# Side-chain requirements of a minibinder against a Eubacteriales carrier domain

## Target and site

The target is a carrier domain-containing protein from Eubacteriales, and the sequence used may represent a single domain of it.

Target sequence: MTLQEKIQFIEDVMEVDEGTLTTDTILEDVEEWDSLSILVLTMEMKKRYNIIITTDMIKALKTVDDICQYIPD

The site is mostly helical. A stretch rich in nonpolar side chains, including target L36, I38, L39, V40 and M43, runs through its middle. Around it lie the acidic D12, E15, D34 and E44, the basic K46, K47 and R48, and the segment from I52 to K59. The binder is an 88-residue minibinder that faces this surface with helices 1, 3 and 5.

Starting binder: SLLSELKREFIRLFAELKAPDIVERIRRAGNLEELAETIIAAFEVLIEDVEEDGDPEDLKELKRIDESGDPKEIVKAIRKRLREVAAQ

Computed backbone of the complex, before any changes:
Amino acid sequence: MTLQEKIQFIEDVMEVDEGTLTTDTILEDVEEWDSLSILVLTMEMKKRYNIIITTDMIKALKTVDDICQYIPD
Amino acid sequence: SLLSELKREFIRLFAELKAPDIVERIRRAGNLEELAETIIAAFEVLIEDVEEDGDPEDLKELKRIDESGDPKEIVKAIRKRLREVAAQ
Repeated sequence: MTLQEKIQFIEDVMEVDEGTLTTDTILEDVEEWDSLSILVLTMEMKKRYNIIITTDMIKALKTVDDICQYIPD
Repeated sequence: SLLSELKREFIRLFAELKAPDIVERIRRAGNLEELAETIIAAFEVLIEDVEEDGDPEDLKELKRIDESGDPKEIVKAIRKRLREVAAQ
């Protein structure tokens, strides 16, 4: 996946419009980064990539780029 | 812990749905995967509610979503229900 495709995946998880996020976007500043979005991310990462997201991994996420790092190329 | 914080928020959200079995599943969840499973259970409760007392067109869409298993569509349906209940 390209970087732009990874960003679009994250935009879909948060249900925000295409072009809303950049790699530098701080997750805590995005109202749509909430408990339900965290669960969507968890479910999508397992379904698509067989990657298990733990609470420690969520706690370490600061920016959109941090999520991108978990998504396989 | 973050798990405890997420569980507390979900209990707050799902208490509005009058679904004590869902709230109990949230309390028992030991990790994010188990917590995500409560979302699936909440969606199934939503389908049951609409089967009993809902619009047939809404039921048709919910069953399509259920068959797809798409997490984004499932959560979107749950968010819609939560907003409807909050507006009552």

All structures and outcomes here are computed predictions, and none has been measured in a laboratory. Each round makes one or more substitutions in the binder and compares the result with the best design so far.

## Contacts around target K46, S35 and L36

Round 1 introduces E33Q in helix 3, and predicted binding improves. Binder E33 lies against target K46 and forms a salt bridge with it, whereas Q33 rests on target I52. Binder L35 also loses its contact with target L39. A neutral amide may suit the nonpolar I52 better than a carboxylate would, and an exposed salt bridge often contributes little because water competes for both charges. E33Q is carried forward.

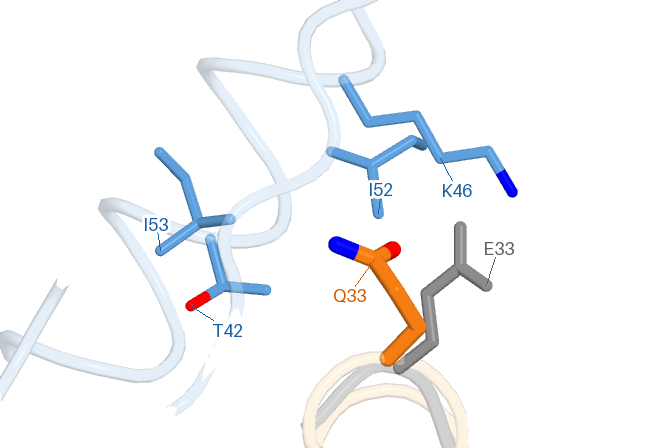
E33Q beside target T42, K46, I52 and I53, with the old side chain in gray, the new one in orange and target residues in blue. Dashes in these pictures mark polar contacts in a single prediction; some don't hold up in repeat predictions, and the text doesn't count them.

In round 2, E9T + F10S + R79H sharply reduces predicted binding. In helix 1, binder E9 only grazes target S35, while F10 covers S35, L36 and L39; neither T9 nor S10 holds a steady contact. In helix 5, H79 stays against target L36 but lacks the arginine's salt bridge to D34 and hydrogen bond to S37. The loss of both nonpolar cover and polar pairing probably matters, although the effect cannot be divided among the substitutions. The set is discarded.

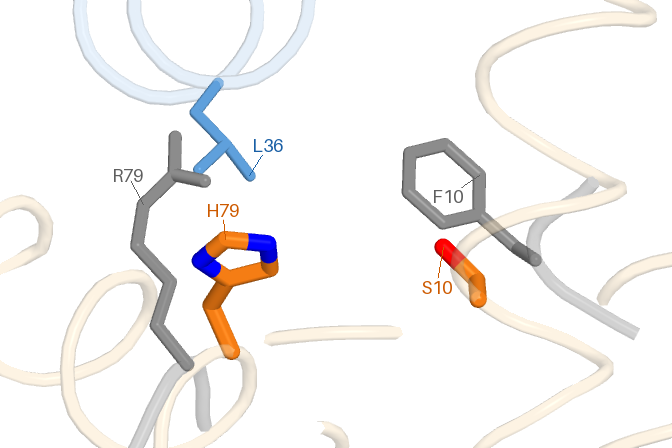
R79H and F10S with target L36, the old binder superimposed on the new pose.

With F10L in round 3, predicted binding is improved. Leucine touches the same target residues as phenylalanine: S35, L36 and L39. The gains appear elsewhere, as binder E9 forms a hydrogen bond to S35 and binder L32 reaches target L39 and I58. The smaller side chain may let helices 1 and 3 settle more closely while keeping the patch covered. F10L joins E33Q in the best design so far.

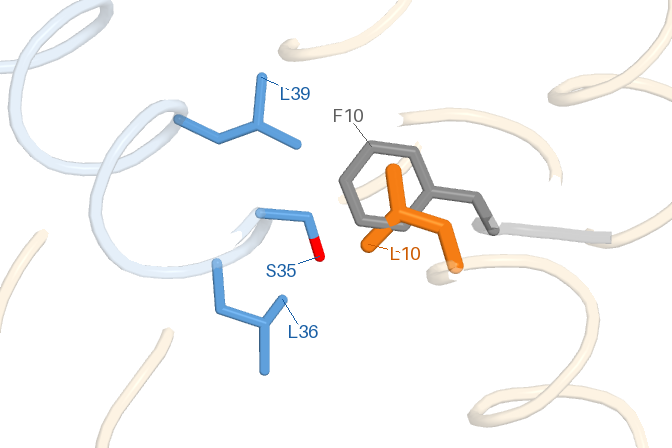
F10L with target S35, L36 and L39.

Round 4 combines L10M + L35M + A36N and gives a large reduction in predicted binding. The methionines keep the target contacts of the leucines they replace, and binder N36 stays on target M43 while adding a hydrogen bond to T42. However, binder L32 separates from target L39 and T42, and binder L3 from T55. A larger, polar residue at position 36 may disturb the fit of helix 3, but the methionines could also be responsible. None of these substitutions is kept.

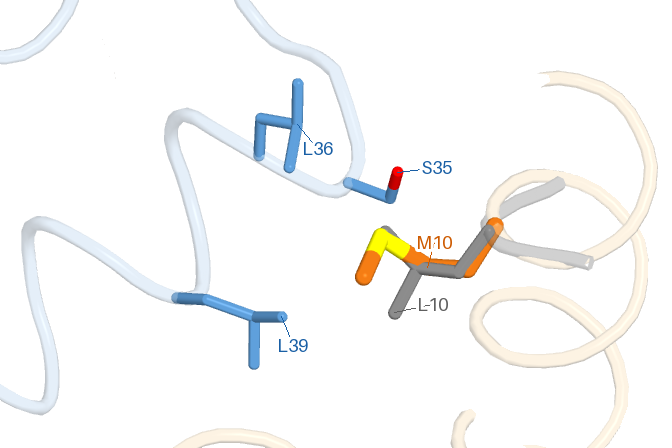
L10M with target S35, L36 and L39.

## The acidic edge and the surface around target T55

R79W, in round 5, lowers predicted binding substantially. Binder R79 forms salt bridges with target E15 and D34, hydrogen-bonds to S37 and lies along L36. Tryptophan retains only the L36 contact, and binder L10 loses touch with S35 and L36. The likely reason is that a neutral ring cannot replace a long, positively charged side chain at this acidic edge. Arginine stays.

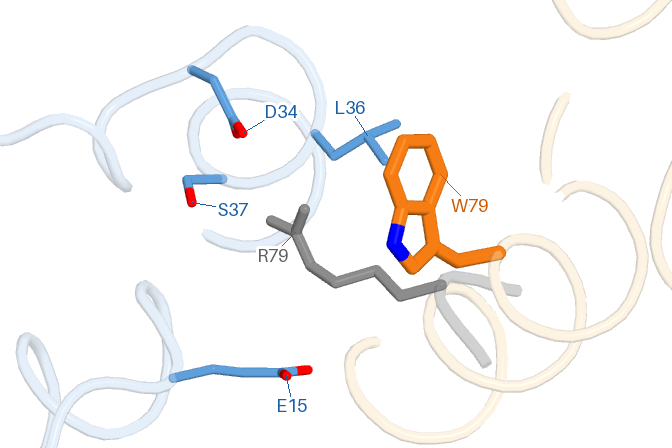
R79W with target E15, D34, L36 and S37.

Round 6 tests L32Y in helix 3, and predicted binding is greatly reduced. Binder L32 sits among target L39, T42, I53, T54, T55 and I58. Tyrosine picks up I38 but leaves I53, T54 and T55, and binder L2 loses its hold on T55, I58 and K59. The ring appears too bulky for this space and may push the start of helix 1 away. New contacts elsewhere, including a salt bridge from binder K72 to target D12, do not compensate, and leucine is retained.

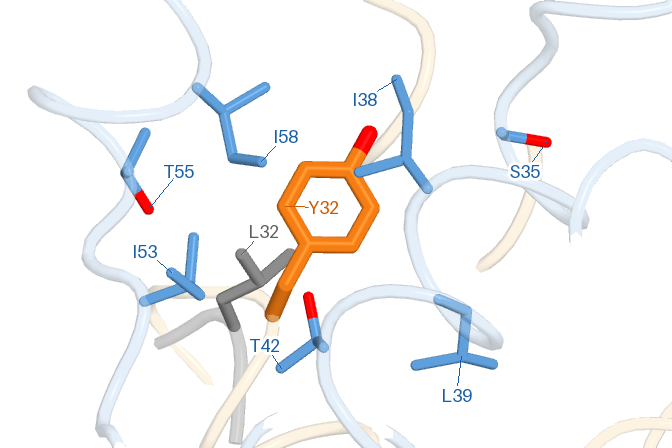
L32Y among target I38, L39, T42, I53, T55 and I58.

In round 7, E84K leaves predicted binding essentially unchanged. Neither side chain at this helix 5 position contacts the target steadily, which probably explains why reversing the charge has so little effect. The contact between binder I40 and target M43 lapses without evident cost. The substitution is not adopted.

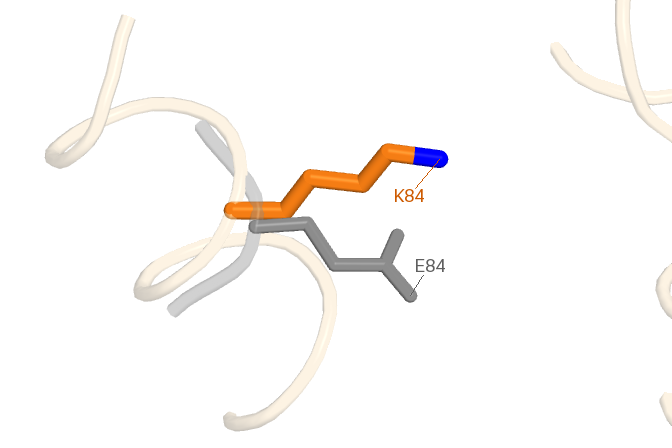
E84K, with no target residue close enough to be drawn.

Predicted binding is also unchanged by L2Y in round 8. Tyrosine lies against target T55, I58 and K59, just as leucine does. Position 2 is at the tip of helix 1, where a ring presumably has more room than at position 32. The best design so far keeps L2.

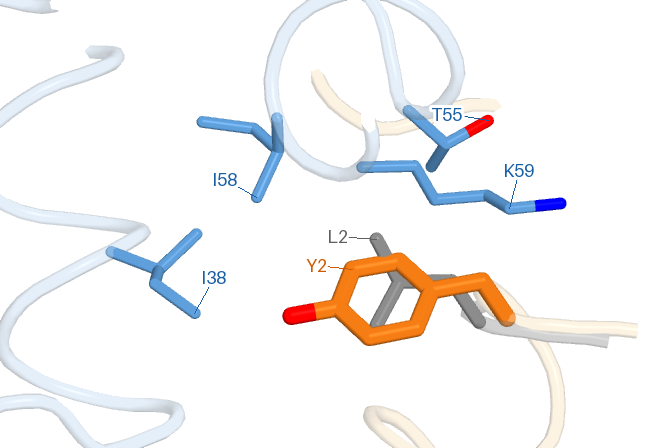
L2Y with target I38, T55, I58 and K59.

Round 9 makes R79V, and predicted binding falls steeply. Valine touches target L36 and V40 but cannot form the salt bridges to E15 and D34 or the hydrogen bond to S37. Binder K72 and K76 now pair with target D12, while helix 1 loses contacts with S35, I38 and T55. Since both a large and a small neutral side chain fare poorly, the charge and hydrogen bonding of arginine are probably what this position requires. R79 is again retained.

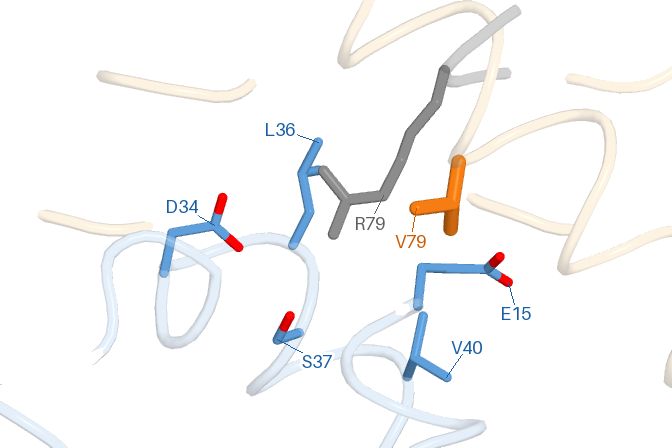
R79V with target E15, D34, L36, S37 and V40.

## Helices 1 and 5 and the outer surface

E9R, in round 10, makes no appreciable difference to predicted binding. Binder E9 touches target S35 and hydrogen-bonds to it, whereas arginine only brushes it and forms no salt bridge with the neighbouring D34. The hydrogen bond therefore seems dispensable, and is unlikely to be the main source of the gain in round 3. E9R is set aside.

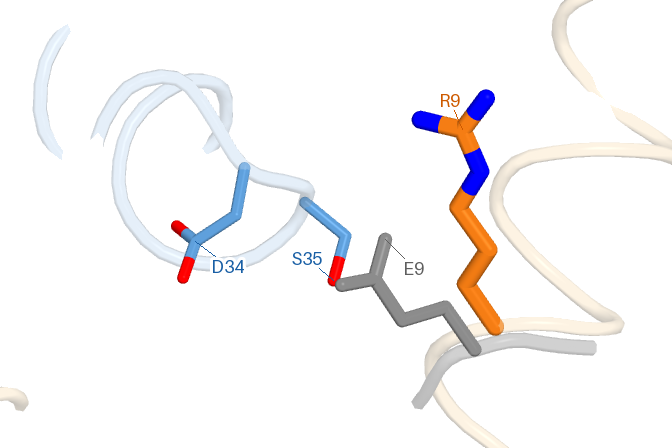
E9R with target D34 and S35.

Round 11 brings together L6M + K72I + K80R, which improves predicted binding. In helix 1, M6 keeps the leucine's contacts with target S35 and I38 and extends to L39. In helix 5, K72 has a salt bridge to target E44 but also lies near the like-charged R48. I72 has neither interaction and trades contact with V40 for V13, while remaining against D12 and E44 and making a backbone hydrogen bond with E44. Position 80 has no steady target contact before or after. New nonpolar contacts and relief of charge repulsion are plausible causes, but no variant separates the substitutions. All are carried forward.

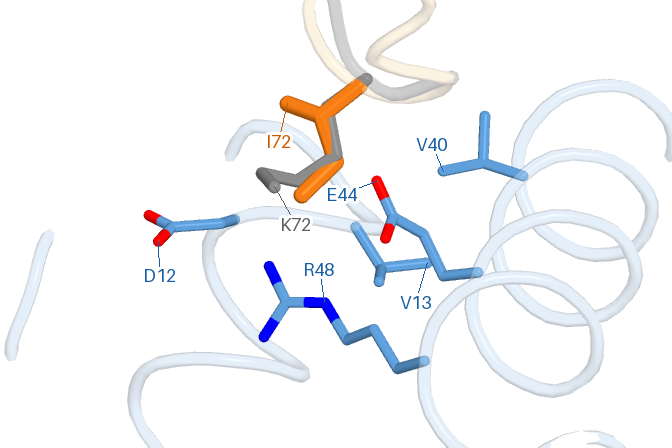
K72I with target D12, V13, V40, E44 and R48.

In round 12, predicted binding holds level with S4D + E52R + E67A. These binder positions, in helices 1, 3 and 4, make no steady target contact in either form. The altered charges are probably too far from the site to matter, and the set is not kept.

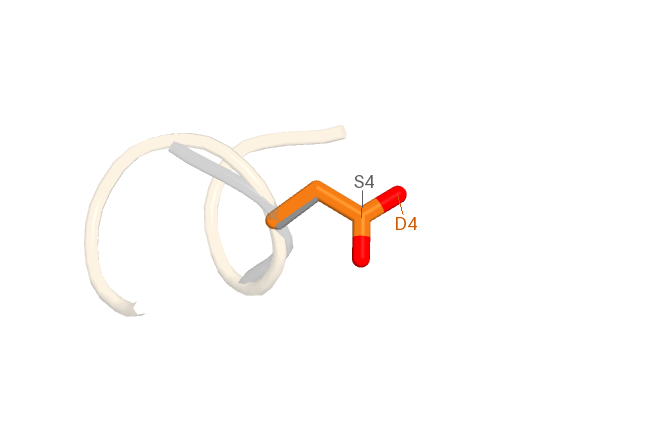
S4D, with no target residue near enough to be shown.

Round 13 applies E52R alone, again with no change in predicted binding. Binder position 52 remains clear of the target, so this result argues against a sizeable effect of E52R being masked in the preceding combination. Glutamate stays.

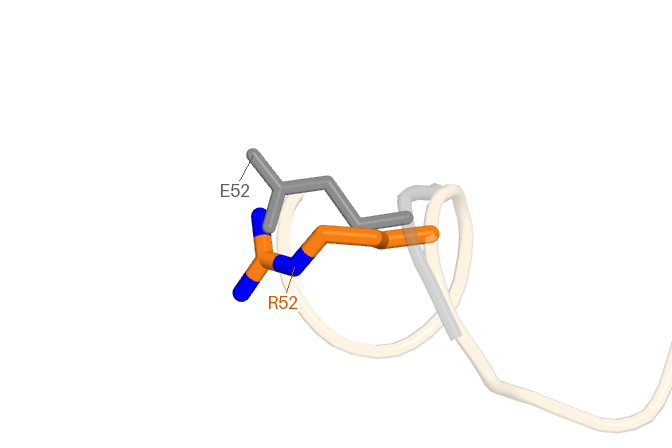
E52R, with no target residue within drawing range.

## Contacts around target L39, M43 and S35

I39M, in round 14, leaves predicted binding where it was. Binder I39, in helix 3, touches target L39 and M43, while methionine touches only L39. Binder L32 loses contact with target L39, and binder I72 gains one with V40. A flexible aliphatic side chain seems to fill the space adequately, but it offers no advantage and is not adopted.

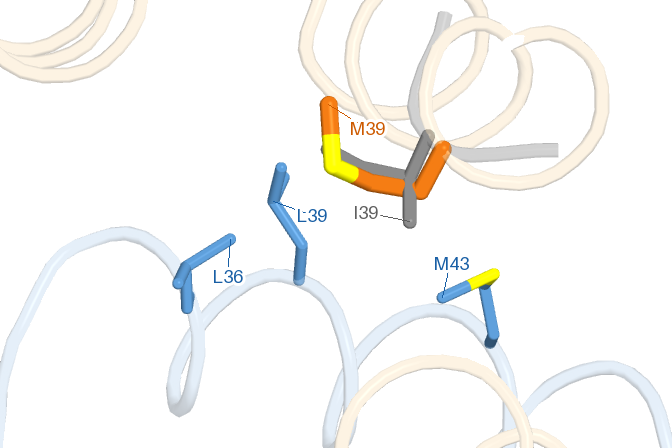
I39M with target L36, L39 and M43.

Round 15 shortens a helix 1 side chain with E9D, and predicted binding is unchanged. Aspartate preserves the hydrogen bond to target S35 without the glutamate's packing against it, and binder I72 again reaches V40. Side-chain length appears to matter little here, and E9 remains.

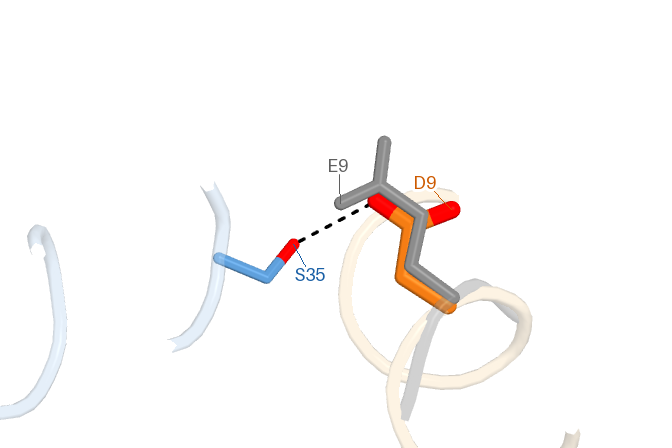
E9D with target S35.

P20E + I40V + E52R, in round 16, has no net effect on predicted binding. Binder positions 20 and 52 stay away from the target, and V40 only skims the target M43 on which I40 rests. Binder L32 loses target L39 and T42, and Q33 loses I52, while binder A36 gains L39 and I72 gains M43 and K47. These shifts may offset one another. The combination is not carried forward.

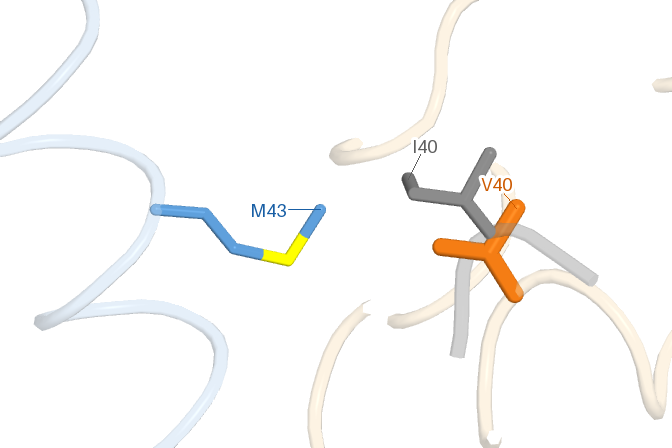
I40V with target M43.

With I39F in round 17, predicted binding is strongly reduced. Phenylalanine keeps target L39 and exchanges M43 for L36, while binder I40 loses target M43 and binder V75 loses L36. Leaving M43 cannot by itself explain the result, because methionine at position 39 does so at no cost. More likely, the rigid ring crowds the middle of the interface and displaces its neighbours. Isoleucine is retained.

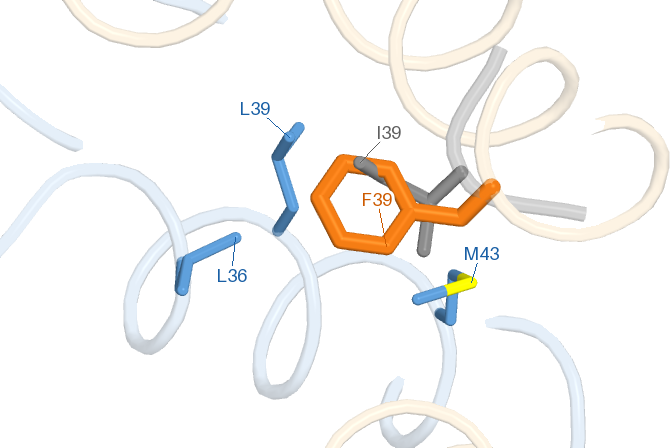
I39F with target L36, L39 and M43.

Round 18 tests E9D + I39M + P71E, and predicted binding stays about the same. D9 again hydrogen-bonds to target S35, and M39 now lies against L36 instead of L39 and M43. Binder P71, at the start of helix 5, rests on target M43, E44 and K47, whereas glutamate has only a glancing contact with M43. Binder I72 moves onto M43 and K47, and V75 onto M43, which may cover the vacated surface. Binder Q33 also loses target I52 and a hydrogen bond to the I53 backbone, without a net penalty. The best design so far stands.

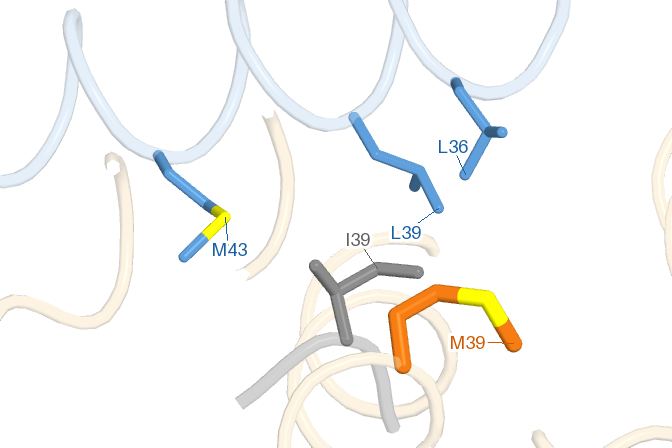
I39M with target L36, L39 and M43, in the design that also carries E9D and P71E.

In round 19, E9H produces no meaningful change in predicted binding. Histidine lies against target S35 without hydrogen-bonding to it. Together with the arginine and aspartate results, this suggests that position 9 accepts polar side chains of varied size and charge. E9H is not kept.

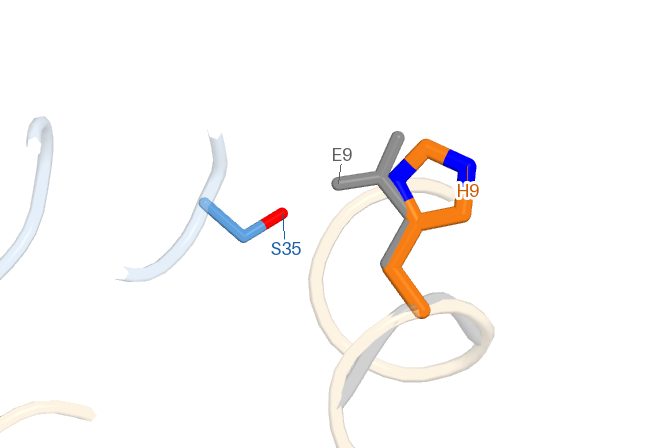
E9H with target S35.

## The resulting interface

The best design overall is that of round 11, which carries L6M + F10L + E33Q + K72I + K80R relative to the start. Its predicted binding is much stronger than that of the starting binder, and its interface is modelled with confidence.

Final binder: SLLSEMKRELIRLFAELKAPDIVERIRRAGNLQELAETIIAAFEVLIEDVEEDGDPEDLKELKRIDESGDPIEIVKAIRRRLREVAAQ

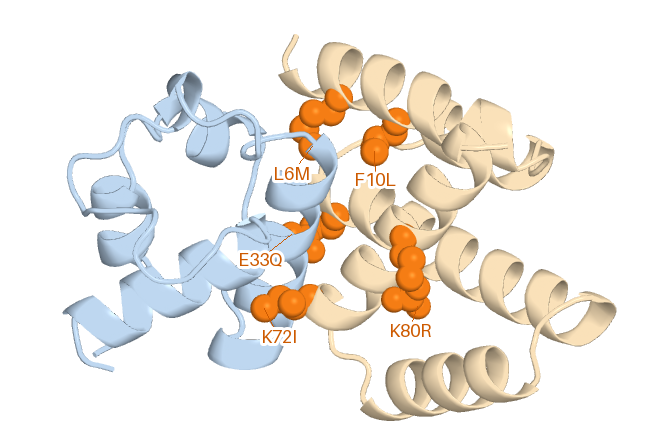
The whole final complex, with the target in pale blue, the binder in pale orange and side chains that differ from the start as orange spheres.

## What the target wants from a binder

The predictions favor aliphatic side chains of moderate size over the nonpolar middle of the site. Binder L32 fits among target L39, T42 and I53 to T55, and position 39 takes isoleucine or methionine near target L39. Position 10 prefers leucine to phenylalanine beside target S35 and L36. Aromatic rings at 32 and 39 are to be avoided, although tyrosine is tolerated at the more peripheral position 2. M6 and I72 extend the nonpolar contact, but they are supported only as part of a combination.

At the margins, the predictions favor arginine at binder position 79, where it pairs with target E15 and D34 and hydrogen-bonds to S37; replacing it with a neutral, nonpolar residue is costly. Position 33 does better with glutamine, beside target I52 and the I53 backbone, than with a glutamate paired to K46. Position 9 accepts a range of polar residues, and charge reversals away from the interface, as at 52 and 84, offer no predicted gain.